The target was a PTS EIIA type-2 domain-containing protein from Lacticaseibacillus, possibly a single domain of the full protein. Its site combined a largely nonpolar helical face with neighbouring loops, and the binder was a 112-residue nanobody.

Target sequence: MLATYTNLNAISTNQDYSTASTALHAAGTLLERGGFSNPAYTDAILDNYQHNGAYFVIAPGIALPHARPIGVLKSGISILTLKTPLDFGNTANGPADLIVALAATGNNDHLALLSQLVTTLSDRWRYQQLVAAESAAALYQLLE

Starting nanobody: EVQLVESGGGLVQAGGSLRLSCVASGISDFSPSFAWYRQPPGNERDWVATILHGFRFYADSVKGRFTVSRDNAKNTLYLQMNSLEPEDTATYYCWDGRNEIWGQGTLVTVSS

Modelled complex:
Amino acid sequence: MLATYTNLNAISTNQDYSTASTALHAAGTLLERGGFSNPAYTDAILDNYQHNGAYFVIAPGIALPHARPIGVLKSGISILTLKTPLDFGNTANGPADLIVALAATGNNDHLALLSQLVTTLSDRWRYQQLVAAESAAALYQLLE
Amino acid sequence: EVQLVESGGGLVQAGGSLRLSCVASGISDFSPSFAWYRQPPGNERDWVATILHGFRFYADSVKGRFTVSRDNAKNTLYLQMNSLEPEDTATYYCWDGRNEIWGQGTLVTVSS
């Protein structure tokens, strides 16, 4: 289950940010606090956004920030939900309020993580449950 | 300049299948993200499926029936549509997420 690739330190719910960059920084910092990365990966996520835009907004409401694995310590995700959907600049999918930052090492754990991530994020009912969660603990239980 | 051209639309009976293609030209660098959208007659454009670095995401209404894929050698994105329903009737558009470019659309009509 996706719960094995995150922890309570990497989950933050019902937050507000005024800019895309501050939200991405928060999502990267959650990966650090969860033990999945160091600050170099947070910088890489921000650099990727600046150079390549918001292609990581993969569906309405859902952003999947990621970068080349500089500073990735182990495969895992952070999960950040927002009270107000934030515009990252993806004109096709619009704003996002579920931000799942991905740290991937490129080994066998990588494949299992990505399979679980696709399963969870492809389910619009699951998306709605995640953004409605009132705490990190409640959100974590939805991933079990 | 990146251009996207969809094809493969047409008239099909409910339960049938179609395969849409989206050929990208003018690509000078890798695009990690492509998507399919559809616009039913008189309605807004709806997200259908996304392929990101080979990972495939689907709207609930098409999950299990539609498959998105890409052939990097041909710069072509595909949408395989099985078990079509009248509610799938729409103009289908492909989207390049990196370059933010739409195709012109291809019409799919599913008769009951």

All structures and binding outcomes were computer predictions, not measurements. Residues were numbered sequentially along each chain, without an antibody scheme. Each round altered the running best nanobody and was compared with it.

In round 1, p.Phe55Gln/p.Phe57Arg/p.Glu100Ser was predicted to weaken binding greatly. In CDR2, Phe55 had rested on target Leu114, and Phe57 on target Ile58, Val118 and Leu121, while CDR3 Glu100 only grazed a loop. The variant could not be placed reliably, possibly because polar side chains suited this hydrophobic surface poorly.

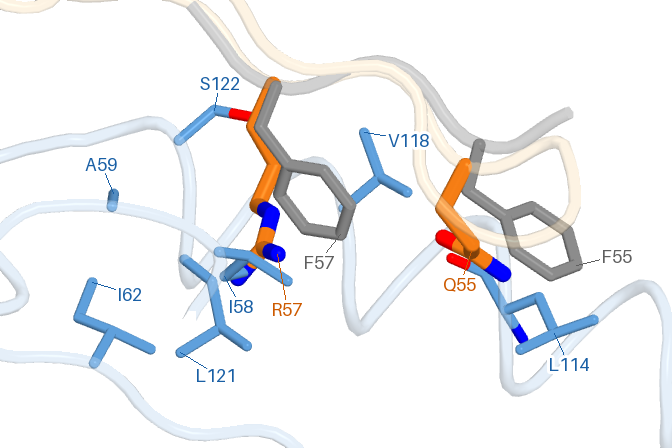
Changes p.Phe55Gln/p.Phe57Arg overlaid on the earlier pose near target Ile58, Leu114, Val118 and Leu121, with old side chains gray, new ones orange and target residues blue. Dashes in these pictures mark polar contacts in a single prediction; the text counts only contacts that most of the models share.

Round 2, p.Thr50Phe/p.Trp95Gln/p.Arg98Thr, was predicted to be very harmful. CDR2 Thr50 had hydrogen-bonded to the backbone of target Ile58, which a phenylalanine side chain cannot do. In CDR3, Trp95 had covered target Ala92 and Arg98 had bonded to target Asn52. No dependable pose emerged, and the three effects could not be separated.

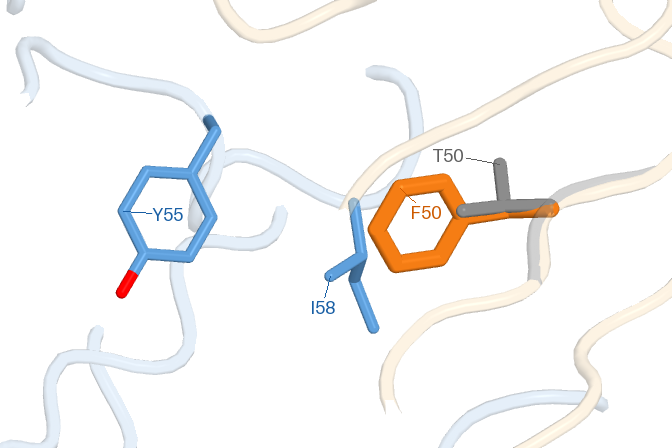
Change p.Thr50Phe overlaid on the earlier pose near target Tyr55 and Ile58.

Round 3 introduced p.Phe57Leu/p.Gly97Asn/p.Glu100Gln, which was predicted to strengthen binding and became the running best. Leu57 kept contact with target Ile58 and Leu121 but not Val118, and binder Phe55 gained target Leu64. Where CDR3 Gly97 had only brushed target Tyr55, Asn97 packed against it and hydrogen-bonded to target Asn90 and the backbone of Tyr55 and Val57. Gln100 bonded to target Gly89 and Thr91. Amides both donate and accept hydrogen bonds, which plausibly suited these loops, although no change was tested alone.

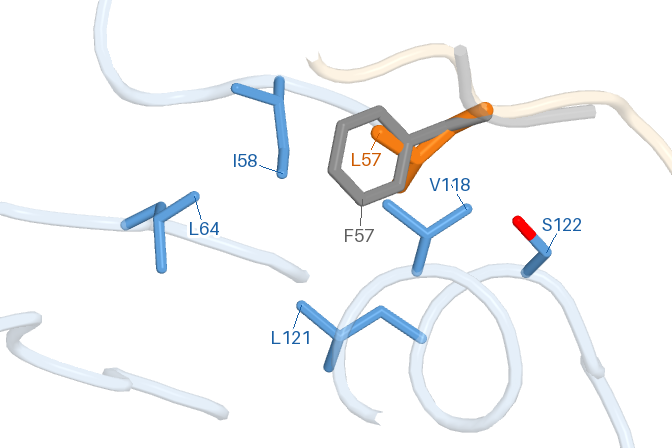
Change p.Phe57Leu near target Ile58, Val118 and Leu121.

For p.Leu57Ala/p.Tyr58Gln/p.Asn97Ile, in round 4, the prediction was much weaker binding. No reliable arrangement was found. Alanine probably fell short of target Ile58 and Leu121, and isoleucine lacked the amide behind Asn97's hydrogen bonds. Binder Tyr58 had merely skimmed target Ser122.

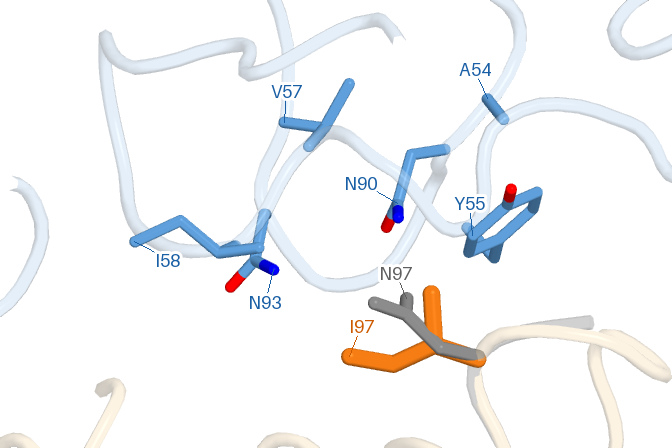
Change p.Asn97Ile near target Tyr55, Val57, Asn90 and Asn93.

In round 5, p.Pro32Gly/p.Phe55Val/p.Arg56Thr was predicted to be strongly harmful. Phe55 had spanned target Leu64, Leu102, Leu114 and Val118, whereas the smaller valine reached only Ser115 and Val118. CDR1 residue 32 lost target Tyr55, and binder residue 56 stayed peripheral. Elsewhere, binder Leu52 traded target Tyr55 for Leu114, Gln100 lost hydrogen bonds and Tyr37 gained one. Reduced hydrophobic cover was a plausible cause.

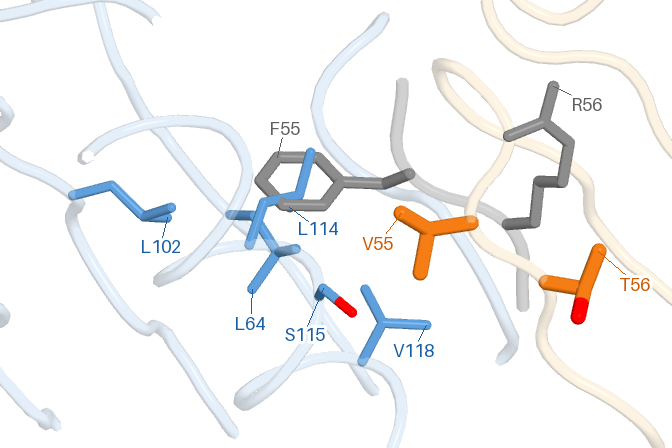
Changes p.Phe55Val/p.Arg56Thr near target Leu64, Leu114, Ser115 and Val118.

Round 6, p.Leu57Ile/p.Trp95Asp/p.Gln100Lys, was predicted to weaken binding sharply. Its pose was uncertain. Binder residue 57 stayed hydrophobic but branched differently, aspartate replaced the ring lying on target Ala92, and lysine replaced the amide bonded to target Gly89 and Thr91. Any of these could have contributed.

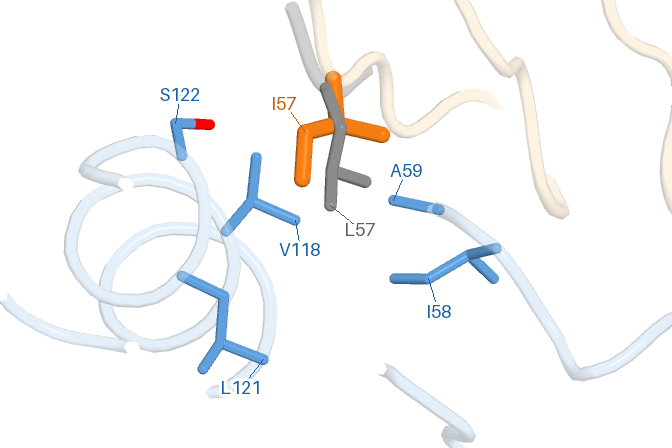
Change p.Leu57Ile near target Ile58, Val118 and Leu121.

The round 7 pair, p.Ser33Thr/p.Leu52Ile, was predicted to be helpful and was carried forward. CDR2 Leu52 had touched target Tyr55, Ile58 and His66, whereas Ile52 lay against Leu114. CDR1 residue 33 left target Tyr55 and just grazed Ile58. Binder His53 gained target Leu111, Phe55 gained target Ser115, and framework Tyr37 bonded to the backbone of target Ala92. Binder Pro32, Phe55 and Leu57 lost target Tyr55, Leu64 and Ile58, respectively. The pattern suggested that CDR2 had settled more favorably against the helix.

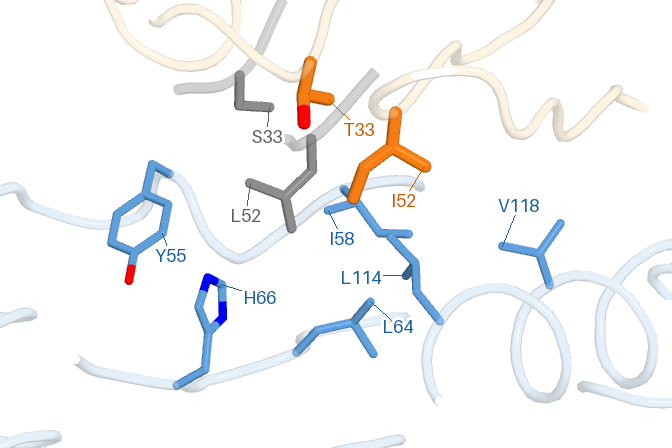
Changes p.Ser33Thr/p.Leu52Ile near target Tyr55, Ile58, His66 and Leu114.

With p.Thr33Val/p.Phe55Leu/p.Asn97Tyr, round 8 was predicted to weaken binding considerably. The variant had no trustworthy placement. Thr33 had made little contact, but Phe55 had covered target Leu114, Ser115 and Val118, and Asn97 had bonded to target Tyr55, Val57, Asn90 and Asn93. Leucine offered less surface, and tyrosine was probably unable to reproduce that compact network.

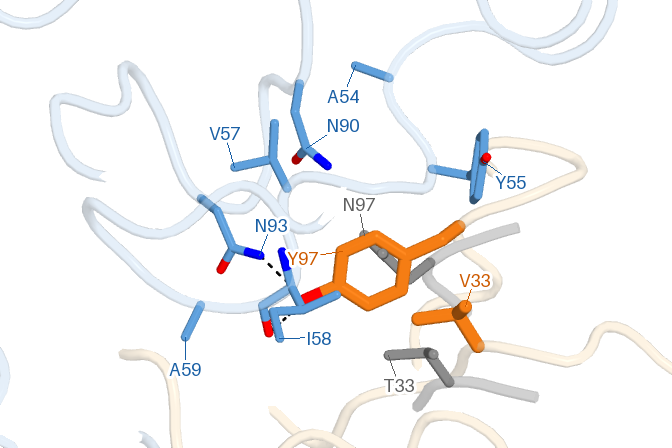
Changes p.Thr33Val/p.Asn97Tyr near target Tyr55, Val57, Ile58, Asn90 and Asn93.

In round 9, p.Gly54Glu/p.Arg56Thr/p.Asn99Arg was predicted to strengthen binding, giving a new running best. Binder residues 54 in CDR2 and 99 in CDR3 had no stable target contact before or after, and residue 56 still only skimmed target Val118. The contacts did not explain the gain.

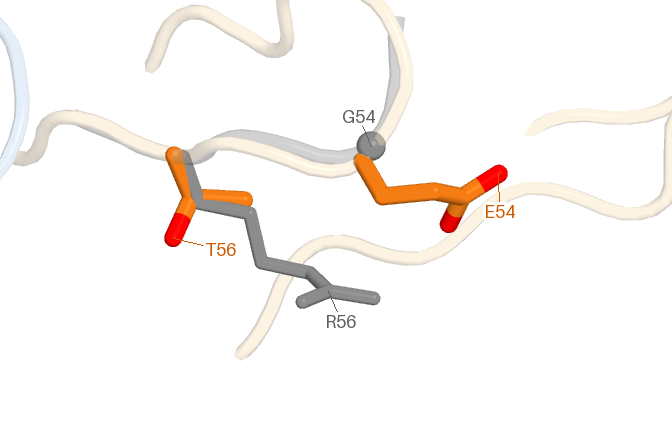
Changes p.Gly54Glu/p.Arg56Thr, with no target residue near enough to be drawn.

Round 10, p.Ile52Thr/p.Gln100Lys, was predicted to be highly harmful. The complex could not be modelled with confidence. Ile52 by then bridged target Ile58 and Leu114, a nonpolar setting likely to disfavor the smaller, polar threonine. Gln100 had only light contact at this stage, but lysine had now appeared there in two large predicted losses and could have shared the blame.

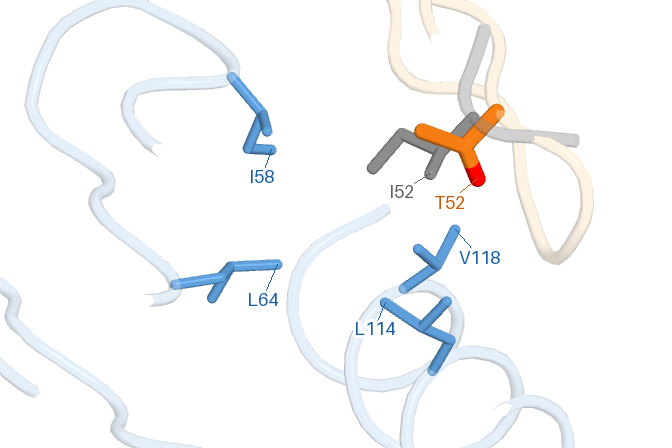
Change p.Ile52Thr overlaid on the earlier pose near target Ile58 and Leu114.

The changes in round 11, p.Thr50Ile/p.Tyr58Trp/p.Asn97Arg, were predicted to weaken binding severely. No convincing pose resulted. Isoleucine removed the hydroxyl suited to bonding with the backbone of target Ile58, and arginine was probably too long for Asn97's place between the target loops. Binder Tyr58 had only brushed target Arg124.

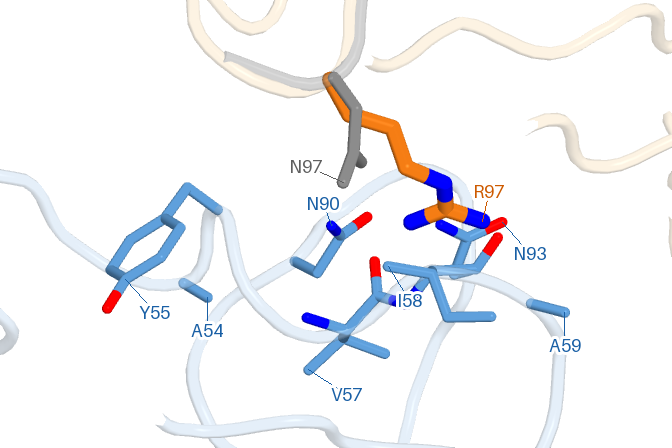
Change p.Asn97Arg overlaid on the earlier pose near target Tyr55, Val57, Asn90 and Asn93.

In round 12, p.Pro32Asp/p.Phe34Met/p.Phe55Val was predicted to be markedly harmful. Neither CDR1 position held a steady target contact before or after. Val55 kept target Val118 but lost Leu114 and Ser115, and framework Trp47 lost target Arg124. New contacts from binder Arg98 to target Tyr55 and from Gln100 to target Thr91 apparently did not compensate.

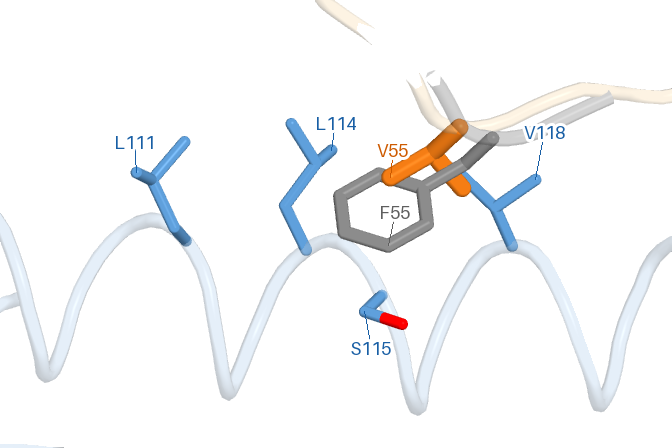
Change p.Phe55Val near target Leu114, Ser115 and Val118.

Much weaker binding was predicted for p.His53Tyr/p.Asn97Phe in round 13. CDR2 Tyr53 added target Leu114 to the existing Leu111 contact. Phe97 leaned on target Ile58 but made none of Asn97's hydrogen bonds, and binder Tyr37 lost its bonds to the backbone of target Ala92 and Asn93. The added packing seemed a poor exchange for these polar contacts.

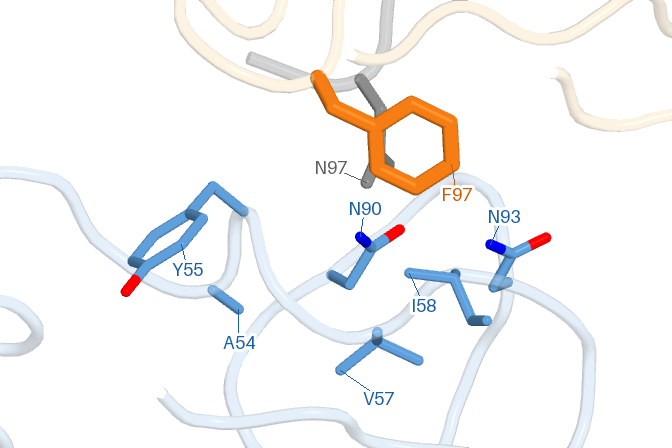
Change p.Asn97Phe near target Tyr55, Val57, Ile58, Asn90 and Asn93.

Round 14, p.Thr33Ile/p.Phe55Val, was predicted to be very harmful. Yet Val55 touched the same target residues as Phe55 had (Leu114, Ser115 and Val118), Ile33 remained marginal, and binder Leu57 gained target Ser122. The contacts gave no clear explanation, although valine may have buried less of the helix than the ring did.

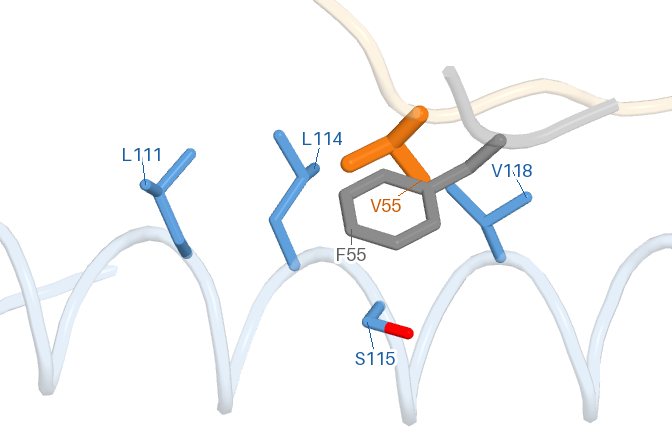
Change p.Phe55Val near target Leu111, Leu114, Ser115 and Val118.

In round 15, p.Phe55Leu/p.Asn97Asp/p.Gln100Tyr was predicted to weaken binding substantially. Its placement was unreliable. Aspartate matches asparagine in size, but its charged side chain cannot donate hydrogen bonds to backbone carbonyls, which may have mattered at target Tyr55 and Val57. The ring on target Leu114 and Val118 was also removed, and tyrosine replaced the lightly engaged Gln100.

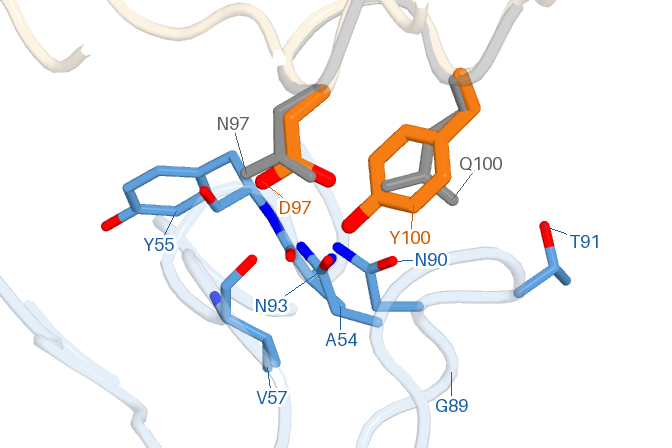
Changes p.Asn97Asp/p.Gln100Tyr overlaid on the earlier pose near target Tyr55, Val57, Asn90, Thr91 and Asn93.

Round 16, p.Leu57Ala/p.Asn97Tyr, was predicted to be strongly harmful. No pose could be trusted. Alanine shortened the side chain resting on target Val118 and Leu121, while tyrosine removed the amide linking the target loops, so both regions were probably affected.

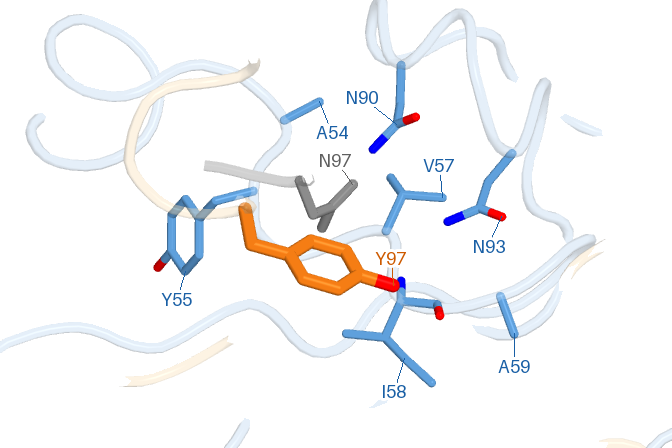
Change p.Asn97Tyr near target Tyr55, Val57, Asn90 and Asn93.

The best design overall was that of round 9, which also carried the changes of rounds 3 and 7. It had a confidently modelled interface and was predicted to bind far more strongly than the starting nanobody.

Final nanobody: EVQLVESGGGLVQAGGSLRLSCVASGISDFSPTFAWYRQPPGNERDWVATIIHEFTLYADSVKGRFTVSRDNAKNTLYLQMNSLEPEDTATYYCWDNRRQIWGQGTLVTVSS

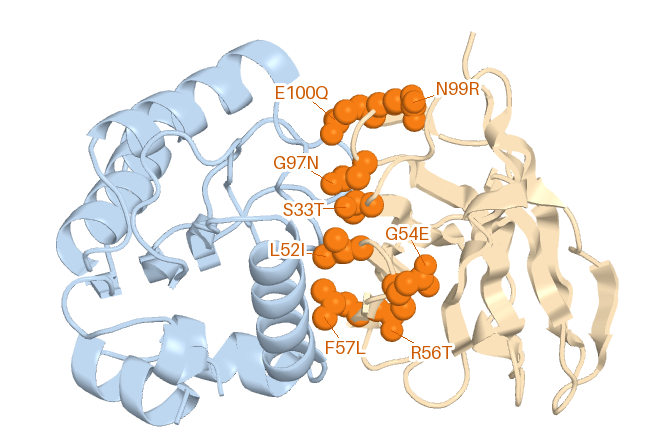
The final complex, with the target pale blue, the binder pale orange and side chains differing from the start as orange spheres.

The predictions favored a hydrophobic CDR2 surface, with Ile52 on target Ile58 and Leu114, Phe55 on target Leu114, Ser115 and Val118, and Leu57 on target Val118 and Leu121. Beside these, binder His53 met target Leu111. The target loops favored well-placed polar groups: Asn97 for target Tyr55, Val57, Asn90 and Asn93, Thr50 for the target Ile58 backbone, and Tyr37 for target Ala92 and Asn93. Binder Trp95 and Trp102 covered target Ala92, and Trp47 lay on target Ala59, Pro60 and Arg124. At the edge, binder Lys63 bonded to target Ser122, while Asp60 touched target Arg124 but sat near the like charge of Asp123.

The predictions disfavored every tested replacement of binder Asn97, Phe55, Thr50 and Trp95, as well as threonine at 52, alanine or arginine at 57, and lysine at 100. Because every round combined changes, these preferences remained inferences, best supported for the amide at 97 and the aromatic ring at 55.